# Designing a nanobody against a SPOR domain-containing protein

The target, a SPOR domain-containing protein from Bacillota: MAENNATEAQEPIKKAKAYEITSKAFEKRSEAAGEAAEAKIKGIAPVLVIEGGMYKLFYTTEPTKAAAEKLLKTIKDAGLSAEIKGLE

The starting nanobody: EVQLVESGGGLVQTGDSLRLSCAASGSTGIISWMAWFRQAPGKQRELVARVRDDGSTAYADFAKVRFTISRDTAKQTVYLQMSSLRPEDTAVYYCAVIYRGNFYWGQGTQVTVSS

Modelled complex:
């Protein structure tokens, strides 16, 4: 695939005032912890969180869609999972 | 502009409970995201828990069993109920909110847990 199409990896982000960036949800704590350790080695220090009985990595919140999408790409390029949630 | 005032910190013993409060003033609309962070000496500031305007909560793994975040929308206040405190919970606890796309921090409140 051409590198130029990588910019279409962004999810449809509804109107939002800020954006929360997390990993995918993991069923097992060990999976989330493993991904967190890998992120930390790569200079990205997420916090392991529990939400709705699942394990996730919380990375940060960003004030703009563009900043959130840039961080999302950085995390995914590092081989890690990432998702954006709009905060209204 | 929003101003945050934390309270409820202090010196306690292992096993004690504390309730932190953070009142947000200056907002006239919905605060979409309220959170507690902590920073221990020599460590990075880390999320403890957050609550969204839809009521959903997320807790850091170390906080899930022992800490409860809640909010009072009428008072624009977020709380952190901490129980079974341990010396490793010693840190400055910071309130944070997102209002109209802007991130706001409180000045922090010190929690010190002695053995």
């Amino acid at each position: 695939m051409a590198e130029n199409n990588a910019t279409e990896a962004q999810e449809p982000i509804k109107k939002a005032k800020a954006y929360e960036i997390t990993s995918k949800a993991f069923e097992k704590r060990s999976e989330a912890a493993g991904e967190a350790a890998e992120a930390k080695i790569k200079g990205i220090a997420p916090v392991l969180v529990i939400e709705g009985g699942m394990y996730k990595l919380f990375y940060t919140t960003e004030p703009t869609k563009a900043a959130a999408e840039k961080l999302l790409k950085t995390i995914k390029d590092a081989g890690l999972s990432a998702e954006i949630k709009g905060l209204e | 502009e929003v101003q945050l005032v934390e309270s409820g910190g202090g010196l306690v013993q292992t096993g004690d409970s504390l309730r932190l409060s953070c009142a947000a003033s200056g907002s006239t609309g919905i605060i979409s995201w309220m959170a507690w962070f902590r920073q221990a000496p020599g460590k990075q500031r880390e999320l403890v828990a957050r609550v969204r305007d839809d009521g959903s909560t997320a807790y850091a793994d170390f906080a899930k069993v022992r800490f409860t975040i809640s909010r009072d929308t009428a008072k624009q206040t977020v709380y952190l109920q901490m129980s079974s405190l341990r010396p490793e919970d010693t840190a400055v606890y910071y309130c944070a909110v997102i209002y109209r796309g802007n991130f706001y921090w409180g000045q922090g409140t010190q929690v010190t847990v002695s053995s």

The site is mostly β-strand, mixing hydrophobic target residues (V47, V49, F58, L87) with charged ones (E20, E51, K85). The starting binder has no reliable pose. All structures and binding effects here come from computation, not experiment. Residues are numbered sequentially along each chain, without an antibody numbering scheme.

## R50K

Does it matter which positive residue occupies binder position 50, in CDR2?

Prediction: R50K is tolerated, but brings no gain. Both side chains are long and basic, and neither yields a dependable pose. The starting design stays.

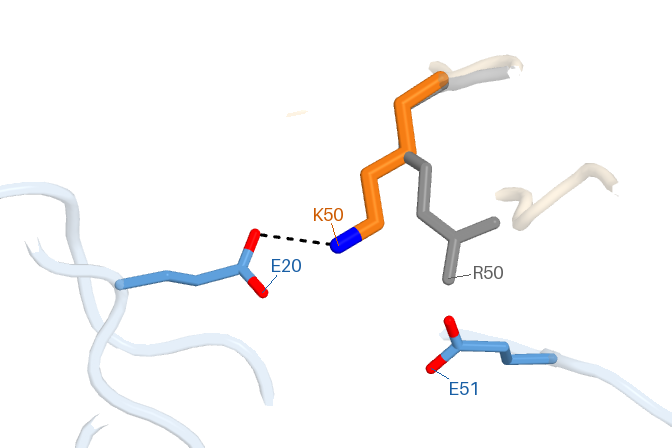
R50K near target E20 and E51, with the old side chain gray, the new orange and target residues blue. Here and below, any dashes link polar atoms that lie close in one sampled model; the text follows the consensus of the predictions, so the two can differ.

## W33I

What if CDR1 trades tryptophan for isoleucine?

Prediction: the candidate binds more weakly. A broad ring able to donate a hydrogen bond is gone, but with both poses uncertain, no particular contact can be blamed.

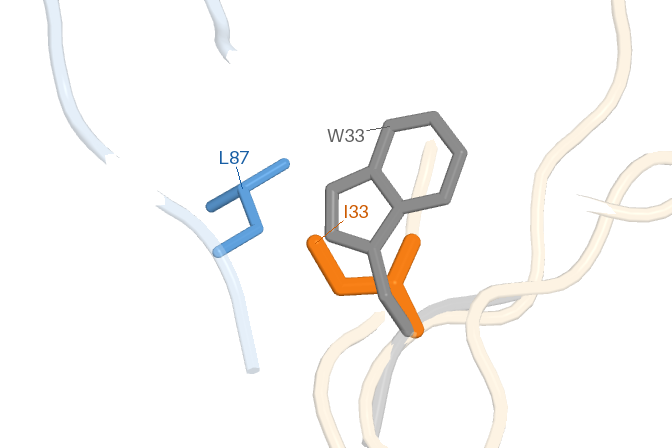
W33I near target L87.

## S56D + I98S + F103H

How do an acid in CDR2 and two more polar CDR3 residues fare?

Prediction: the combination is damaging. Losing hydrophobic surface may matter, though the pose remains unresolved and the changes cannot be separated.

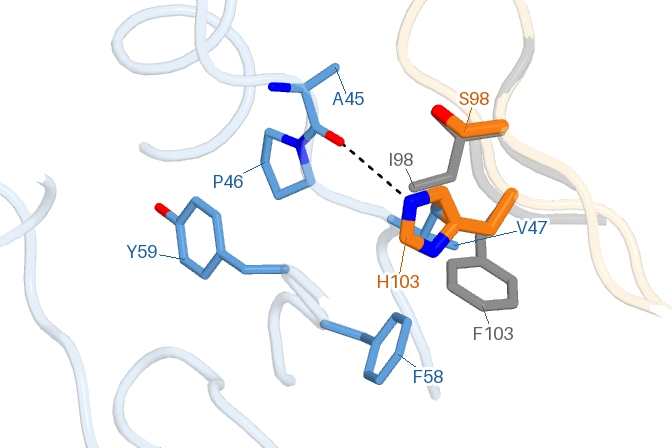
F103H and I98S near target V47, F58 and Y59.

## G101D

Can the CDR3 glycine become aspartate?

Prediction: binding weakens. Aspartate adds charge and restricts the backbone, but there is no trustworthy pose to show whether either matters.

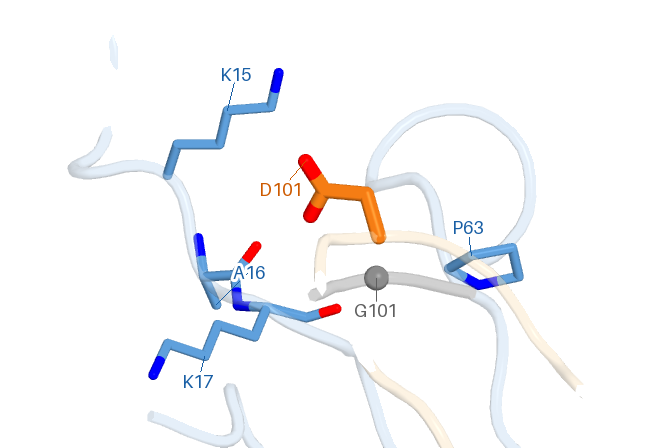
G101D near target K17 and P63.

## S32A + S56D + I98L

What about one change in each CDR?

Prediction: this candidate binds more weakly, again without a settled pose. It shares S56D with the earlier triple, but that change is never tested alone. The starting design still leads.

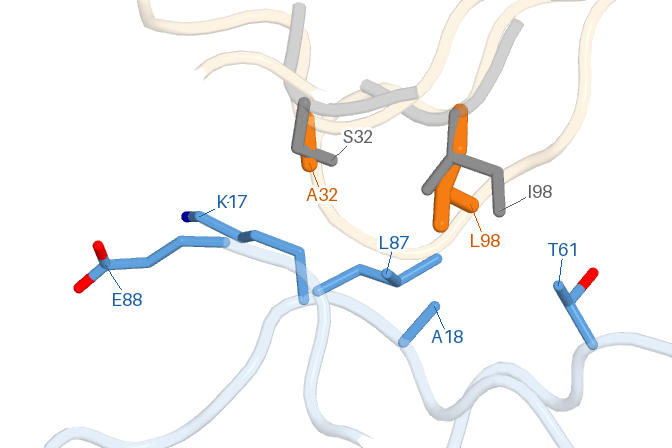
I98L and S32A near target A18, T61 and L87.

## Y59R

What does arginine do in place of this CDR2 tyrosine?

Prediction: Y59R is advantageous, giving the new best design so far. A credible pose emerges, with the backbone of binder R59 hydrogen-bonded to that of target I50. Tyrosine has the same backbone atoms, so this bond alone does not explain the gain.

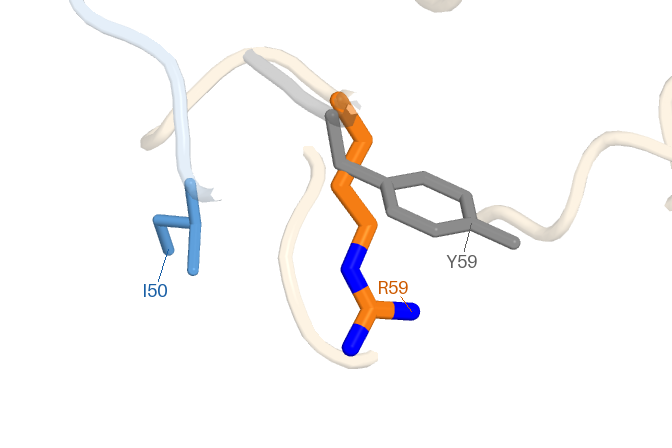
Y59R beside target I50.

## I98V

With R59 in place, can CDR3 spare one carbon?

Prediction: I98V is tolerated, with binding about level. Isoleucine rests against target A18 and T61, while valine keeps only A18. The T61 contact seems dispensable here, although I98 is retained.

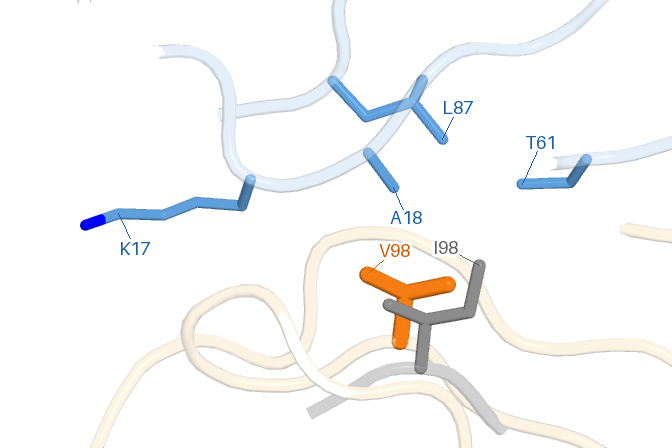
I98V near target A18 and T61.

## A58E

How does glutamate fare at CDR2 position 58?

Prediction: A58E is severely damaging. Alanine sits against target V49 and E51, and with glutamate the pose becomes unreliable. An acid probably suits neither the hydrophobic neighbor nor the negative one.

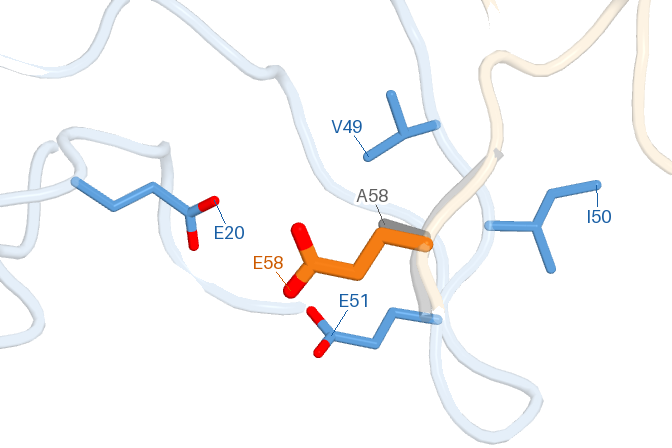
A58E overlaid on the earlier pose, near target V49 and E51.

## A58M

And methionine at the same position?

Prediction: the candidate binds more tightly and becomes the best design so far. Methionine keeps target V49 and E51 and also reaches target F58, suggesting that its flexible, nonpolar chain fills available space. The gain comes even though binder R52 loses its salt bridges to target E20 and E51, and binder R50 approaches the like-charged target K85.

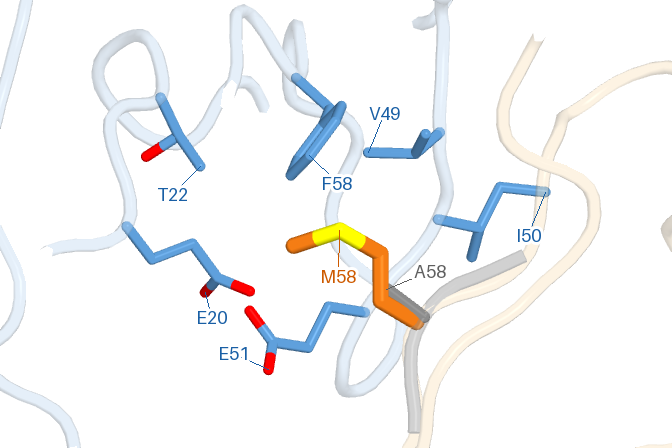
A58M among target V49, E51 and F58.

## M58V

Would valine serve in place of that methionine?

Prediction: binding is far weaker. Packing against target V49, E51 and F58 gives way to an uncertain pose. Since the smaller alanine holds a pose, valine's branching near the backbone may be the problem, beyond its short reach.

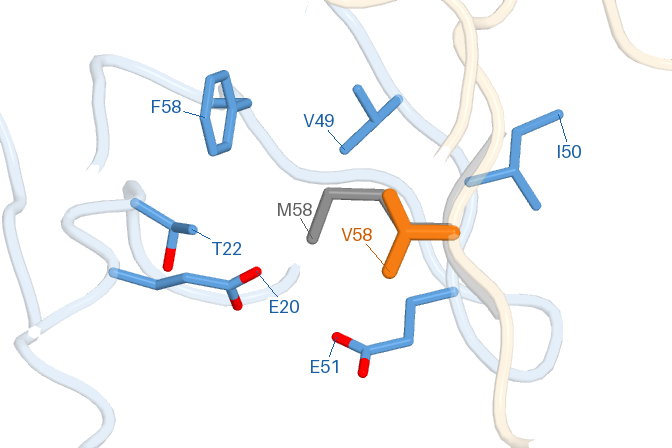
M58V near target V49, E51 and F58.

## T57Y

What happens with an aromatic ring one position earlier in CDR2?

Prediction: T57Y is strongly damaging. Threonine grazes target I50, E51 and G52, and tyrosine grazes only the first two. Binder W33 also loses its packing against target F58, so the ring may disturb the fit while adding little itself.

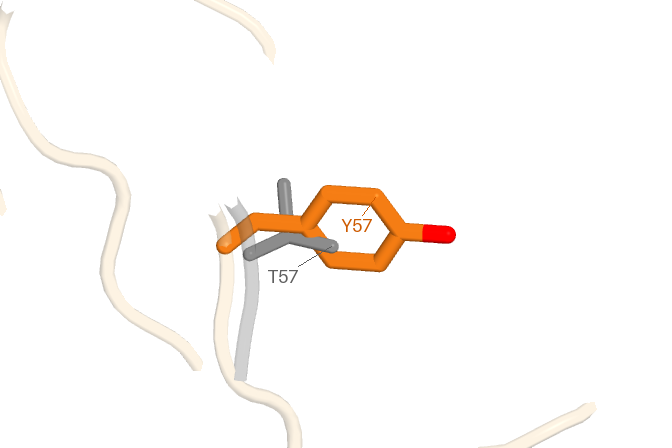
Close-up of T57Y, with no target residue near enough to draw.

## W33F + S56I + R100N

How does a smaller CDR1 ring fare alongside changes in CDR2 and CDR3?

Prediction: the candidate binds more weakly. Binder W33 hydrogen-bonds to target E20 and lies against target F58 and L87, whereas phenylalanine keeps only L87. Binder I56 packs more closely on target E51, binder S32 gains a hydrogen bond to target E88's backbone, and position 100 still just brushes target K17. The lost tryptophan contacts are a plausible but unisolated cause.

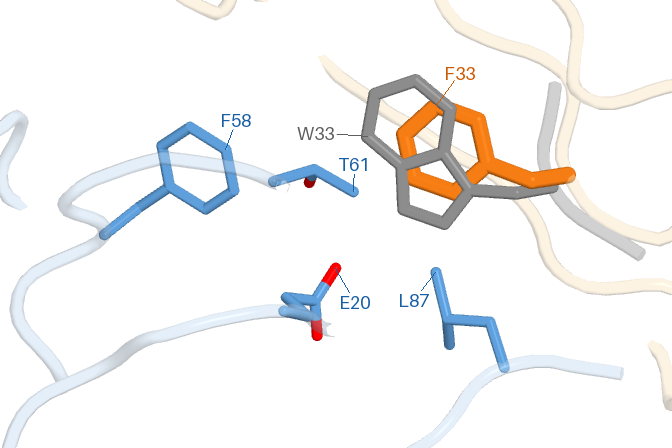
W33F near target E20, F58 and L87.

## R52W + S56L + T57G

Can CDR2 take two larger hydrophobic residues and a glycine?

Prediction: the set is severely damaging. Binder R52 lies against target K85 and L87 and hydrogen-bonds to target G86's backbone, while positions 56 and 57 make only glancing contact. No dependable pose survives, and added bulk or a looser backbone could be responsible.

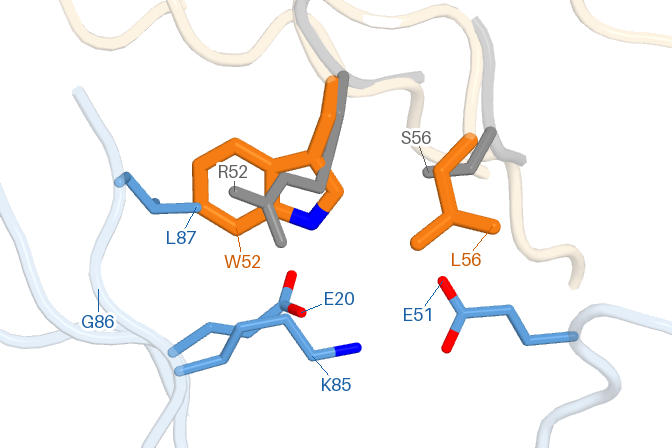
R52W and S56L overlaid on the earlier pose, near target E51, K85 and L87.

## W33R

What if CDR1 position 33 carries a positive charge?

Prediction: binding weakens greatly, and the pose becomes doubtful. Arginine could in principle pair with target E20, but it probably cannot replace tryptophan's broad packing against target F58 and L87.

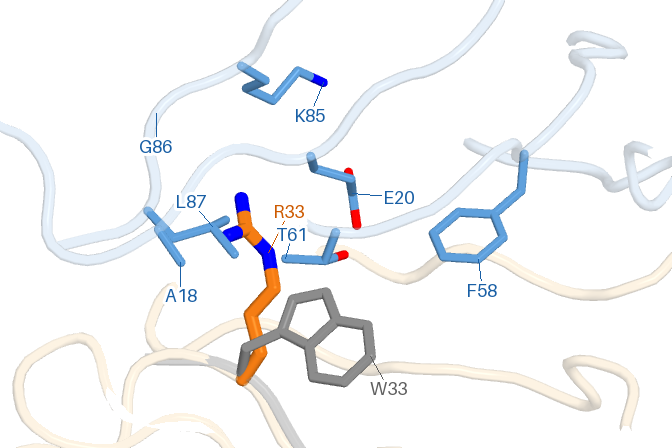
W33R overlaid on the earlier pose, near target E20, F58 and L87.

## R52L

How does leucine alone do at CDR2 position 52?

Prediction: R52L is tolerated, with no clear difference. Leucine still touches target K85 but gives up the L87 packing and G86 hydrogen bond. Neither binder position 50 nor 52 now places a positive charge near K85, which may offset those losses. The best design so far keeps R52.

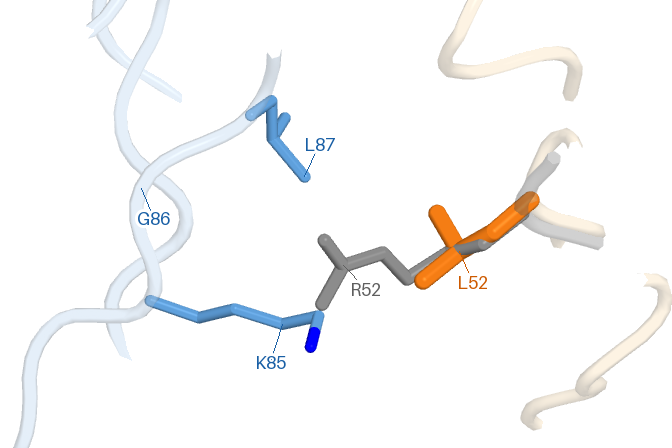
R52L near target K85, G86 and L87.

## R52M + S56I + G101I

What about three hydrophobic replacements across CDR2 and CDR3?

Prediction: this candidate binds much more weakly. With no reliable pose, the R52 contacts disappear, along with light touches from binder S56 to target E51 and binder G101 to target K17. Because R52L is tolerated, losing arginine seems an insufficient explanation.

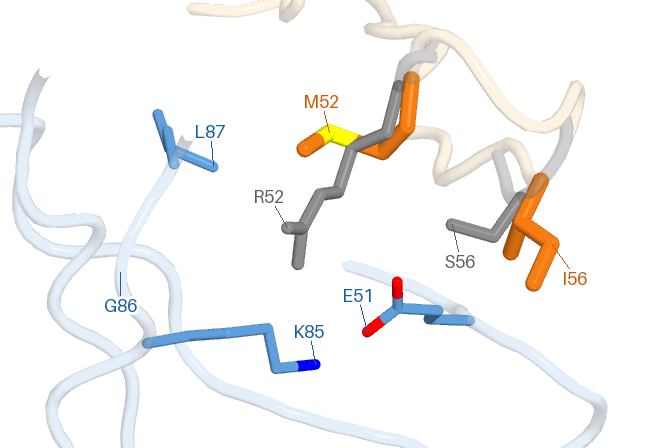
R52M and S56I overlaid on the earlier pose, near target E51, K85 and L87.

## R52A + T57P + M58L

How does CDR2 respond to alanine, proline and leucine together?

Prediction: the combination is highly damaging. The pose no longer holds, including the packing of binder M58 on target V49, E51 and F58. Alanine removes reach, proline constrains the backbone and leucine adds a branch, so any could contribute.

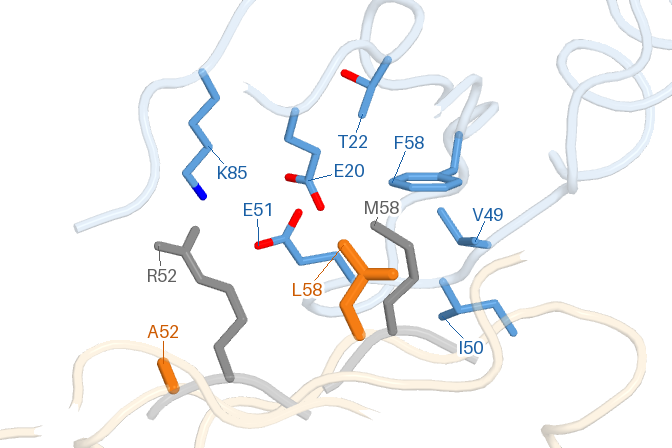
M58L and R52A near target V49, F58 and K85.

## R50M + D53S + R59Y

What if CDR2 sheds three charges, restoring tyrosine at 59?

Prediction: the candidate binds more tightly, and all three changes are kept. Binder R50 forms salt bridges with target E20 and E51 but sits near target K85. Methionine instead packs on E20 and F58, plausibly trading mixed electrostatics for nonpolar contact. Binder S53 brushes target E88, where aspartate has no steady contact, and Y59 preserves the backbone bond to target I50.

Binder W33 shifts its hydrogen bond from target E20 to T61 and leaves F58. Binder S32 bonds to target E88's backbone, and binder L47 meets target V47. No single change can claim the gain.

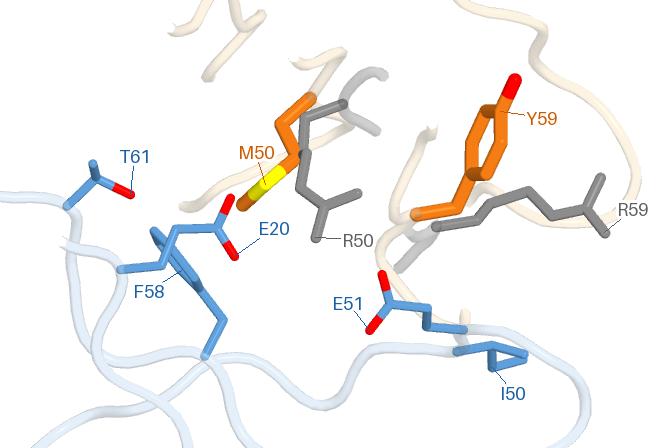
R50M and R59Y near target E20, I50 and F58.

## The resulting design

The best design overall: EVQLVESGGGLVQTGDSLRLSCAASGSTGIISWMAWFRQAPGKQRELVAMVRSDGSTMYADFAKVRFTISRDTAKQTVYLQMSSLRPEDTAVYYCAVIYRGNFYWGQGTQVTVSS

It differs from the start by R50M + D53S + A58M. It is predicted to bind far more tightly, with moderate confidence in the modelled interface.

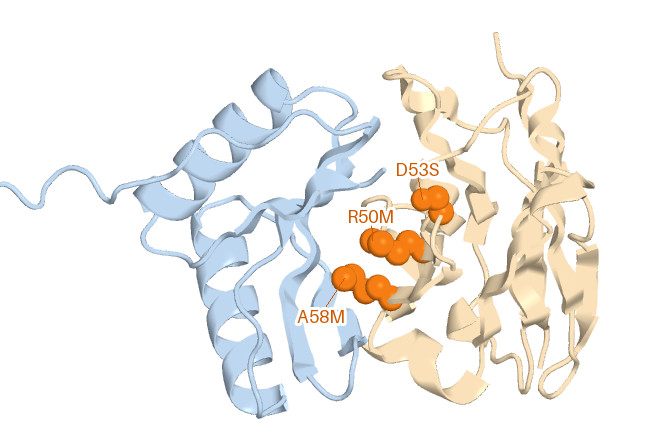
The whole complex, with the target pale blue, the binder pale orange and side chains that differ from the start as orange spheres.

## What this target wants

The predictions favor nonpolar packing around target F58, supplied by binder L47, M50 and M58. The best individual evidence is for flexible methionine at 58. They also favor tryptophan at binder position 33, against target T61 and L87, and accept isoleucine or valine at 98, beside target A18.

Polar contacts surround this patch. Backbone hydrogen bonds join binder 59 to target I50, with either tyrosine or arginine, and binder framework D61 to target L48. D61, never varied, also forms a salt bridge with target R29. Binder R52 ends up paired with target E20 and E51, though leucine is tolerated there in an earlier design.

The predictions argue against glutamate or valine at binder position 58, tyrosine at 57, isoleucine or arginine at 33, and aspartate at 101.